The target is the sulfur carrier subunit of molybdopterin synthase from Fervidicoccus. Its binding site combines acidic strands and loops with a helix bearing arginines and aromatic side chains.

Target sequence: MGADALKIRIRAFGLVKDLTGWDEKEEEVEDDLSVGELMRRIEFYYMRGARSEGLIVLVNGKRAPENQALKEGDEVAIIPPPSGG

Starting minibinder, 87 residues: MEEEIKEKVEEIVEEYYEELRELAEKVAEIQLSGEEPHVPMEPFLKIYRLVKKYFPDASKEERREAKDLIEDYFFEILEEVKEELKQ

Folding the sequences together gives this model.
């Protein structure tokens, strides 16, 4: 029934949490969705052109390249850049 | 090759316009109401499934291109629906 979809867990921190309205959410996504594609989707739905540069994305606690494919059960943490820069 | 993907995407969007529009209506209602905190991922899964159906032998890169193009059309439909709902 969801053989072409993955369940992942997304954790939002700081500004990202403020914009999304949640701090943790399970989502069903495409089974070949990349980190970069997920982030563009999150930016579109929740951030609407707000500053997305410098967001730190961790997959299971490790930084992941944009083209890394997500896997069933992955935990994706989206962390805003440090203020003060 | 890119022209072939574009032409096929246009055919898919025309054929599935009503379904895409229904999904856009759901998203638009959520975005304009402000009452629901989540935004559904259903449109993206639908688009992905359309790409797999109509581009079964394409490379990952070709399928991603097709998916991006259909998503662009979906966003255009979404804006159109949002304008209609503001009346």
């Amino acid at each position: 029934m969801g053989a072409d979809a993955l369940k992942i867990r997304i954790r939002a921190f700081g500004l990202v949490k403020d914009l999304t309205g949640w701090d943790e959410k399970e989502e069903e996504v495409e089974d070949d969705l990349s980190v970069g594609e997920l982030m563009r989707r999150i930016e579109f739905y929740y951030m609407r052109g707000a500053r997305s540069e410098g967001l730190i994305v961790l997959v299971n606690g490790k930084r992941a390249p944009e083209n890394q494919a997500l896997k069933e059960g992955d935990e994706v943490a989206i962390i805003p850049p440090p203020s003060g820069g | 090759m890119e022209e072939e993907i574009k032409e096929k995407v246009e055919e898919i969007v025309e054929e599935y316009y009503e379904e895409l529009r229904e999904l856009a209506e759901k998203v638009a209602e959520i975005q304009l109401s402000g009452e629901e905190p989540h935004v559904p991922m259903e449109p993206f899964l639908k688009i992905y499934r359309l790409v797999k159906k109509y581009f079964p032998d394409a490379s990952k890169e070709e399928r991603r291109e097709a998916k991006d193009l259909i998503e662009d059309y979906f966003f255009e439909i979404l804006e159109e629906v949002k304008e209609e709902l503001k009346q």

All structures and binding effects described here are computed, and none has been measured. Each mutant is made from, and compared with, the best design so far, called the parent sequence. Residues belong to the binder unless marked as the target's.

Q: Arg49, in helix 2, forms a salt bridge with target Asp4. What does Arg49 to Leu do?

A: It is expected to reduce affinity, so the parent sequence stays. The mutant cannot be placed reliably on the target, but losing the charge pair is a plausible cause.

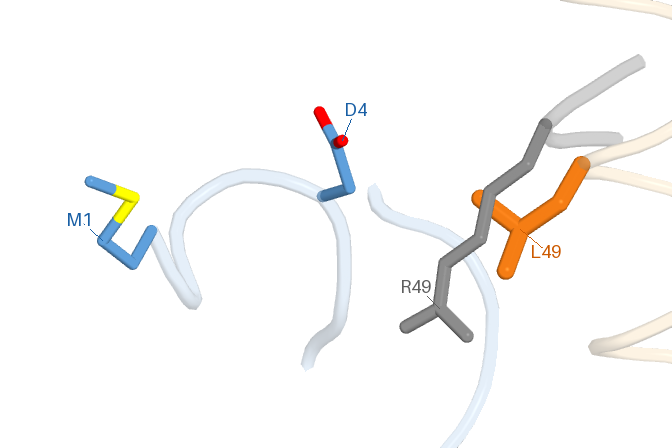
Arg49 to Leu near target Met1 and Asp4, with the old side chain gray, the new one orange and target residues blue. Only one of the repeated predictions is pictured each time, with dashes for its possible hydrogen bonds; the description keeps to bonds found in a majority of the models.

Q: Loop residue Pro40 hydrogen-bonds through its backbone to target Tyr45. How does Pro40 to Leu fare?

A: Predicted binding is about the same, and proline stays. Leucine keeps the bond and touches target Tyr45 and Tyr46, but Val39 loses contact with the former, perhaps cancelling the gain.

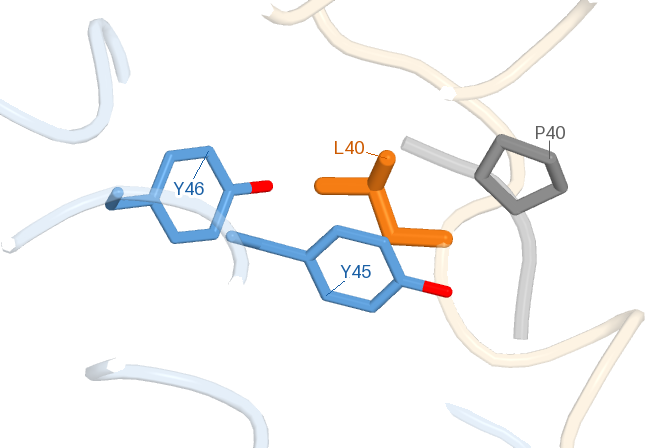
Pro40 to Leu beside target Tyr45 and Tyr46.

Q: Phe74, in helix 3, has no consistent target contact. What follows from Phe74 to Tyr?

A: The substitution is predicted to boost binding greatly and enters the parent sequence. The added hydroxyl hydrogen-bonds to target Tyr45, while Gln31 gains a bond to that residue's backbone. Together they probably anchor the binder against the target helix.

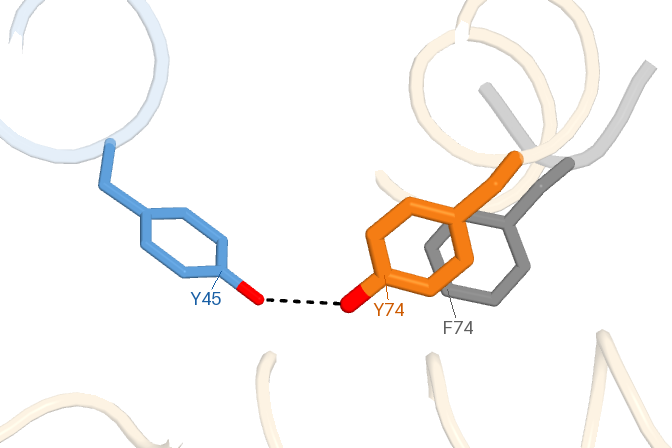
Phe74 to Tyr with target Tyr45.

Q: Loop residue Glu36 has no regular target partner, while Lys67 in helix 3 pairs with target Glu30 and Glu37. What about Glu36 to Leu with Lys67 to Arg?

A: This mutant is expected to be a weaker binder and is dropped. Arginine keeps both salt bridges and Leu36 finds no partner. Elsewhere, His38 loses contact with target Trp22, but the contacts do not show which substitution is responsible.

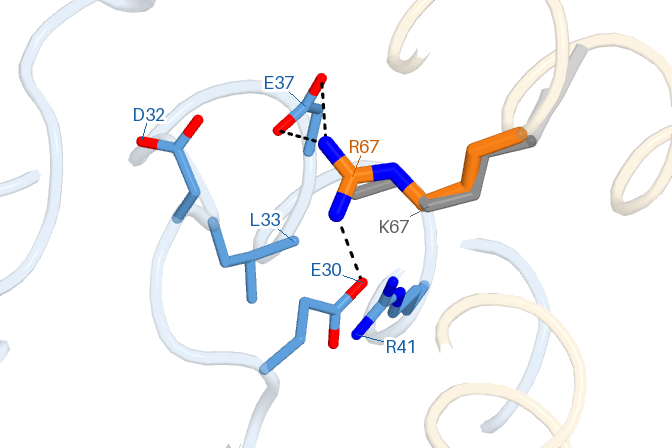
Lys67 to Arg among target Glu30, Glu37 and Arg41.

Q: In helix 3, Asp68 pairs with target Arg40 but lies near the like-charged target Glu37, and Glu79 grazes target Phe44 and Arg48. What comes of Asp68 to Asn with Glu79 to Asp?

A: The pair is expected to enhance affinity and is carried forward. Asn68 hydrogen-bonds to target Arg40, and Asp79 forms a salt bridge with target Arg48. Relief of repulsion, the new charge pair or both may account for the gain.

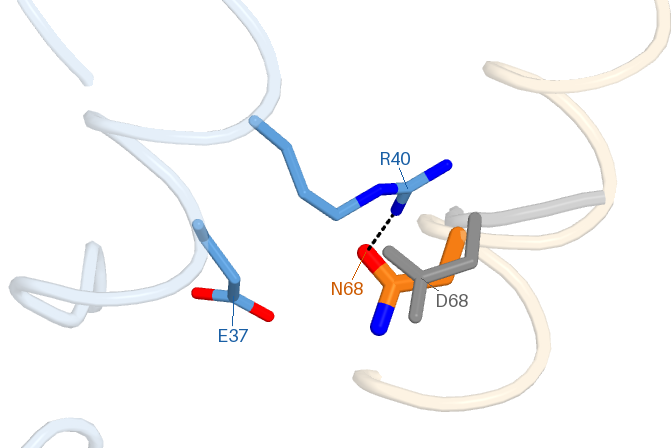
Asp68 to Asn near target Glu37 and Arg40.

Q: In helix 2, Met41 rests against target Glu27 and Arg41, while Tyr48 lies on target Glu30 and Asp32 and hydrogen-bonds to target Asp31. How does Met41 to Leu with Tyr48 to Ser fare?

A: It is predicted to diminish binding sharply, and neither substitution is kept. Leu41 shifts to target Glu28 and Val29, and Ser48 loses steady contact. Serine is probably too short to reach the acidic loop, though leucine may also contribute.

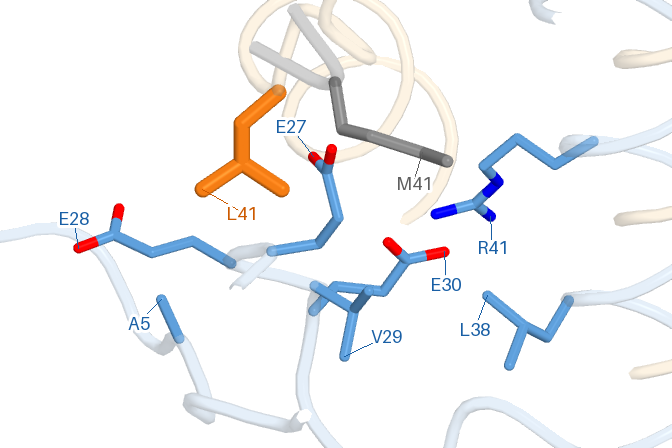
Met41 to Leu among target Glu27, Glu28, Val29 and Arg41.

Q: The Pro40 backbone bonds to target Tyr45, and Arg49 pairs with target Asp4. What happens with Pro40 to Val and Arg49 to Tyr?

A: A much weaker binder is expected, so the parent sequence stands. No dependable binding arrangement emerges. Both replacements of Arg49 remove its charge, a possible shared cause, but valine's effect cannot be separated.

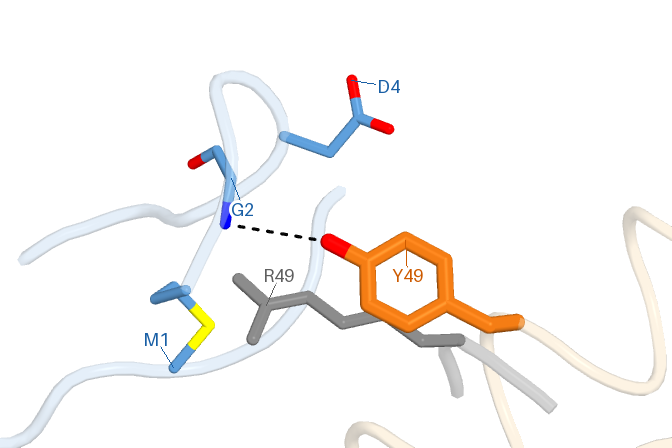
Arg49 to Tyr near target Met1, Gly2 and Asp4.

Q: In helix 3, Arg64 forms a salt bridge with target Glu37 and Asn68 hydrogen-bonds to target Arg40. What do Arg64 to Leu and Asn68 to Ala do?

A: Predicted affinity hardly moves, and neither is adopted. Both polar interactions disappear, while Lys67 gains a salt bridge with target Asp32. The original contacts seem dispensable, or are compensated elsewhere.

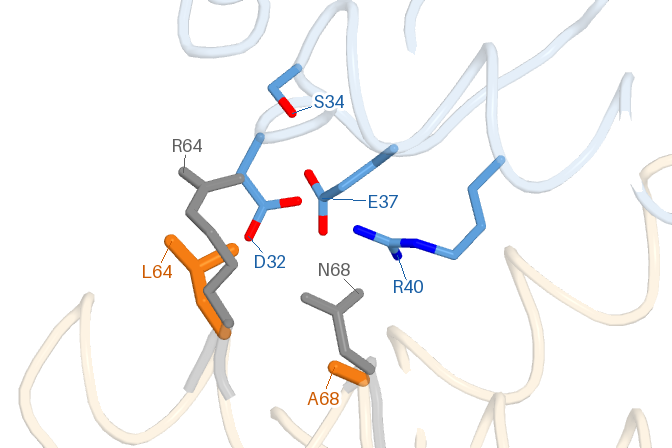
Arg64 to Leu and Asn68 to Ala with target Asp32, Glu37 and Arg40.

Q: Gln31 in helix 1 bonds to the backbone of target Tyr45, and the binder's Phe44 in helix 2 sits against target Arg41 and Tyr45. What about Gln31 to Asn with Phe44 to Met?

A: The pair is expected to reduce affinity greatly and is discarded. The modelled placement is too uncertain to give contacts. A shorter amide may miss its partner, and methionine lacks the ring's flat packing surface.

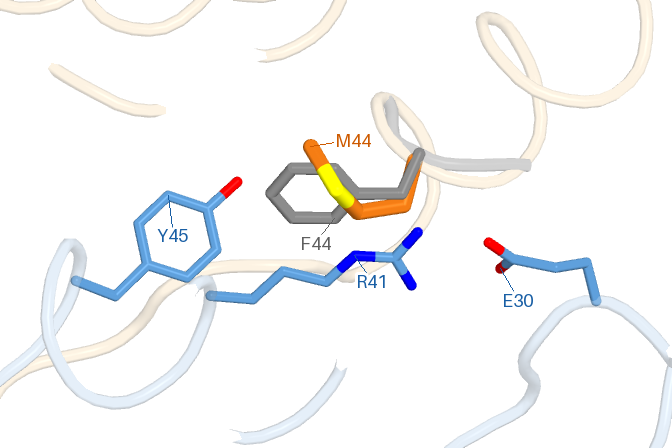
Binder Phe44 to Met, laid onto the parent's pose, with target Glu30, Arg41 and Tyr45.

Q: Lys60, in helix 3, pairs with target Asp32. What is the effect of Lys60 to Arg?

A: Binding is predicted to hold steady, so lysine remains. Arginine adds some packing against the same aspartate and preserves the salt bridge, suggesting that either positive side chain serves.

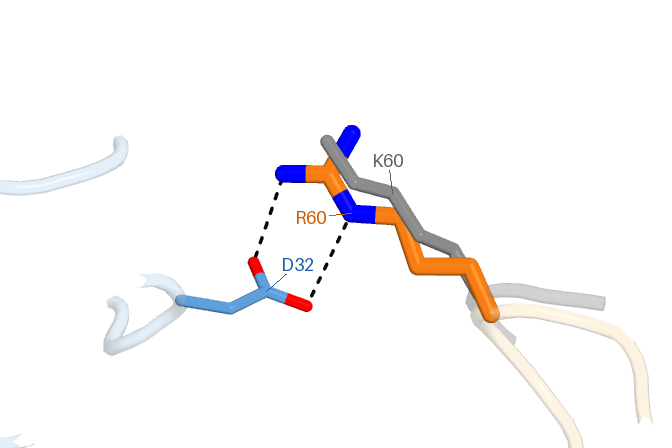
Lys60 to Arg beside target Asp32.

Q: Tyr48 contacts target Glu30, Asp31 and Asp32, while Asp72 in helix 3 pairs with target Arg40. What follows from Tyr48 to Leu with Asp72 to Asn?

A: This mutant is expected to be a far weaker binder and is set aside. Leu48 only brushes target Glu30, and neutral Asn72 loses the salt bridge. Both mutants lacking Tyr48 fare badly, suggesting that its ring and hydroxyl matter, although neither isolates it.

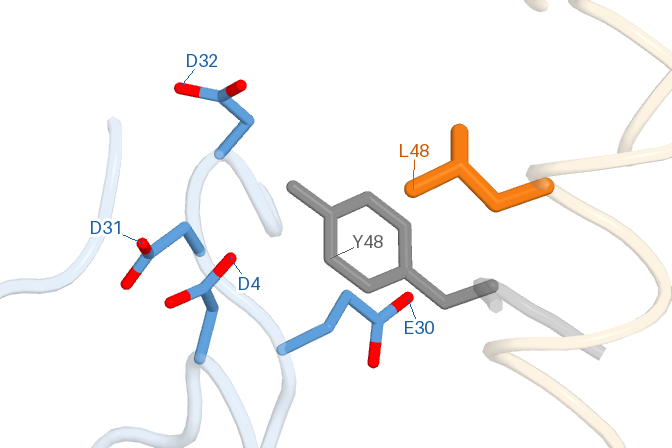
Tyr48 to Leu near target Asp4, Glu30, Asp31 and Asp32.

Q: Phe75, in helix 3, leans on target Phe44. How does Phe75 to Pro fare?

A: It is predicted to diminish binding severely and is not kept. Proline still touches target Phe44, but loop residues His38 and Pro40 lose contacts. Lacking a backbone amide hydrogen, proline probably distorts the helix and shifts the wider interface.

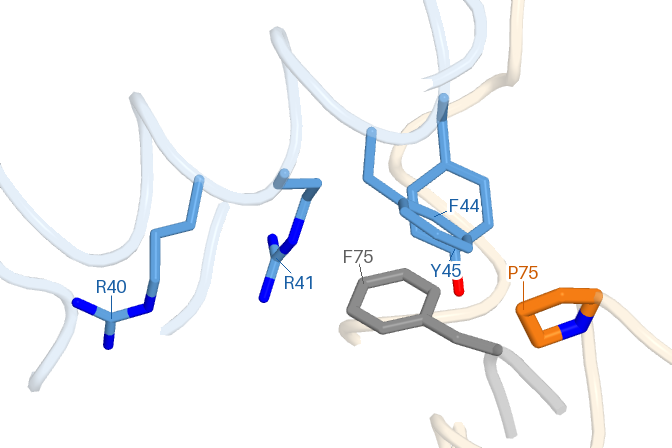
Phe75 to Pro with target Arg40, Arg41, Phe44 and Tyr45.

Q: Loop residue Val39 makes backbone hydrogen bonds to target Lys25 and Tyr46 and nestles against target Tyr45 and Tyr46, while Asp72 pairs with target Arg40. What do Val39 to Tyr and Asp72 to Tyr do?

A: They are expected to reduce affinity markedly, leaving the parent sequence unchanged. Tyr39 touches both tyrosines but loses the backbone bonds, and Tyr72 has no lasting partner. Crowding in the loop, the change at position 72 or both could be responsible.

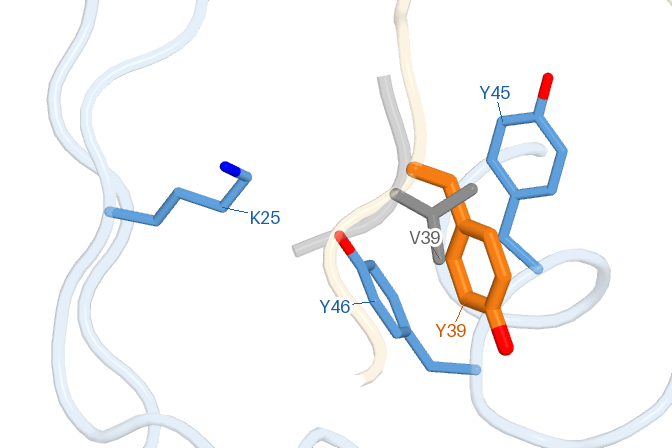
Val39 to Tyr beside target Lys25, Tyr45 and Tyr46.

Q: Val27 in helix 1 touches target Tyr45, and Asn68 hydrogen-bonds to target Arg40. What comes of Val27 to Asn with Asn68 to Trp?

A: Predicted binding falls steeply, and the mutant is dropped. Asn27 loses its contact, Trp68 meets target Arg40 without a hydrogen bond, and Gln31 and Pro40 lose their bonds to target Tyr45. A polar residue may suit this aromatic patch poorly, or tryptophan's bulk may displace the binder.

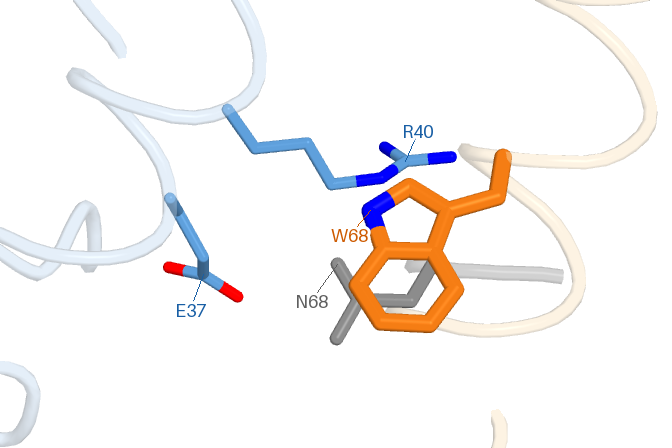
Asn68 to Trp near target Glu37 and Arg40.

Q: In helix 3, Glu71 pairs with target Arg40 and Arg41 near target Glu30, and Leu78 rests on target Phe44 and Tyr45. What about Glu71 to Asp with Leu78 to Phe?

A: Little change in affinity is expected, and the parent sequence stays. The shorter Asp71 loses both salt bridges, while Phe78 keeps both aromatic neighbors. Either those bridges contribute little or new packing offsets their loss.

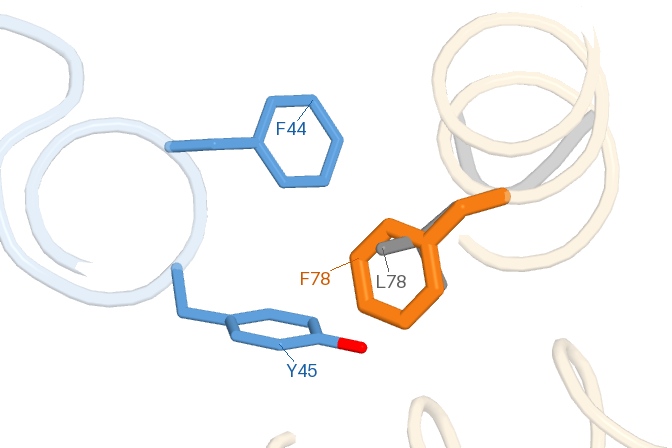
Leu78 to Phe against target Phe44 and Tyr45.

Q: Val39 contacts target Lys25, Tyr45 and Tyr46, and Asp72 pairs with target Arg40. What happens with Val39 to Ile and Asp72 to Glu?

A: The pair is predicted to diminish binding greatly and is discarded. Ile39 trades a backbone bond to target Lys25 for one to target Glu27, its loop neighbors lose contacts, and Glu72 has no stable partner. The interface appears to shift, though this mutant alone cannot show why.

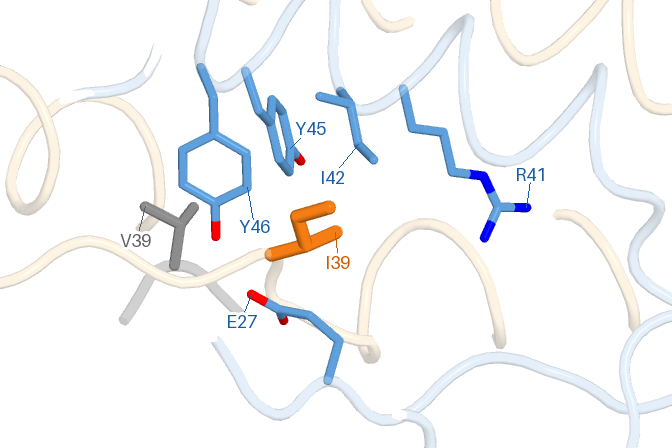
Val39 to Ile, with the parent laid onto the new pose, near target Glu27, Tyr45 and Tyr46.

Q: Gln31 bonds to the backbone of target Tyr45, and Phe75 lies against target Phe44. How does Gln31 to Met with Phe75 to Lys fare?

A: It is expected to be a stronger binder and becomes the parent sequence. Met31 settles against target Tyr45, Lys75 still touches target Phe44, and Met41 reaches target Leu38, while Asn68 and Asp72 lose their bonds to target Arg40. Better nonpolar packing may outweigh those losses, but neither substitution can be credited alone.

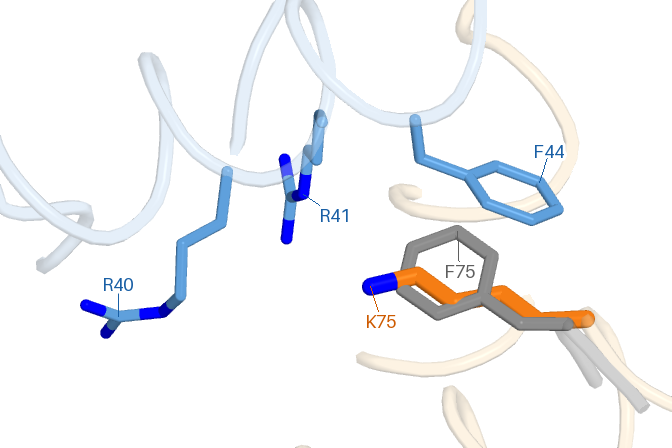
Phe75 to Lys with target Arg40, Arg41 and Phe44.

Q: Val39 still contacts target Lys25, Tyr45 and Tyr46. What does Val39 to Ile do by itself?

A: Predicted affinity is essentially unchanged, so valine stays. Isoleucine preserves the backbone bonds and packing. This points toward Asp72 to Glu, or the combination, as the cause of the earlier loss, although the parent sequence has since changed.

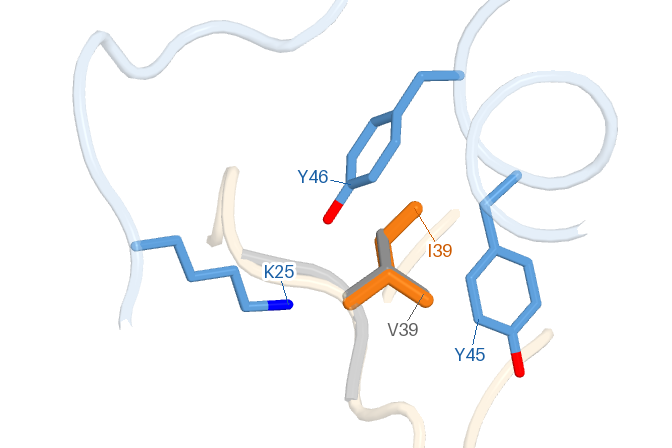
Val39 to Ile beside target Lys25, Tyr45 and Tyr46.

Q: The binder's Phe44 sits against target Arg41 and Tyr45, and Asp79 pairs with target Arg48. What follows from Phe44 to Leu with Asp79 to Glu?

A: The mutant is expected to be a much weaker binder and is not kept. Leu44 retains both neighbors, but Glu79 loses the salt bridge, and Val39 and Pro40 each lose a backbone bond. The ring may support the adjacent loop, and aspartate may position its charge better.

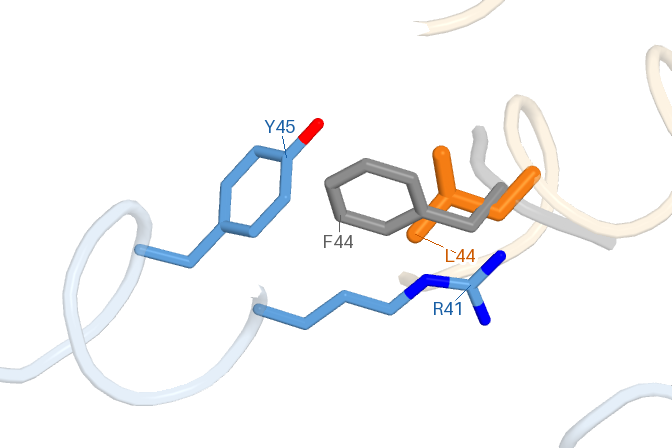
Binder Phe44 to Leu with target Arg41 and Tyr45.

The best design overall carries Gln31 to Met, Asp68 to Asn, Phe74 to Tyr, Phe75 to Lys and Glu79 to Asp. It is predicted to bind far more strongly than the starting design, with a confidently modelled interface.

Final sequence: MEEEIKEKVEEIVEEYYEELRELAEKVAEIMLSGEEPHVPMEPFLKIYRLVKKYFPDASKEERREAKNLIEDYYKEILDEVKEELKQ

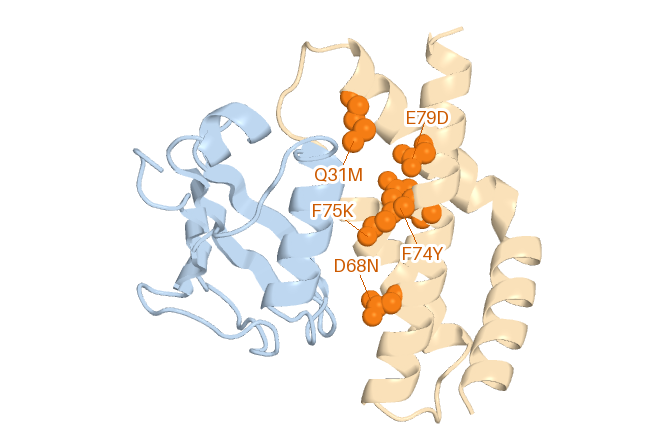
The final complex, with the target pale blue, the binder pale orange and side chains that differ from the start as orange spheres.

The predictions favor a binder that surrounds target Tyr45. The clearest evidence is for a hydrogen-bonding tyrosine at position 74, the only gain traced to a single substitution. Paired changes suggest nonpolar side chains at 27 and 31 and phenylalanine at 44. Valine or isoleucine suits 39, where the loop backbone bonds to the target, and lysine is accommodated at 75.

Along the target's acidic strands and loops, the favored design has methionine at 41, tyrosine at 48 and arginine at 49, with either lysine or arginine at 60. On helix 3, the predictions lean toward a small neutral residue at 68 and aspartate at 79, facing target Arg48. They also support keeping Asp72, though it was never changed alone and its salt bridge is absent from the final model.

The predictions disfavor proline at 75 and loss of the positive charge at 49. Less certainly, they argue against bulky aromatics at 39 or 68 and against replacing the rings at 44 and 48 with smaller side chains.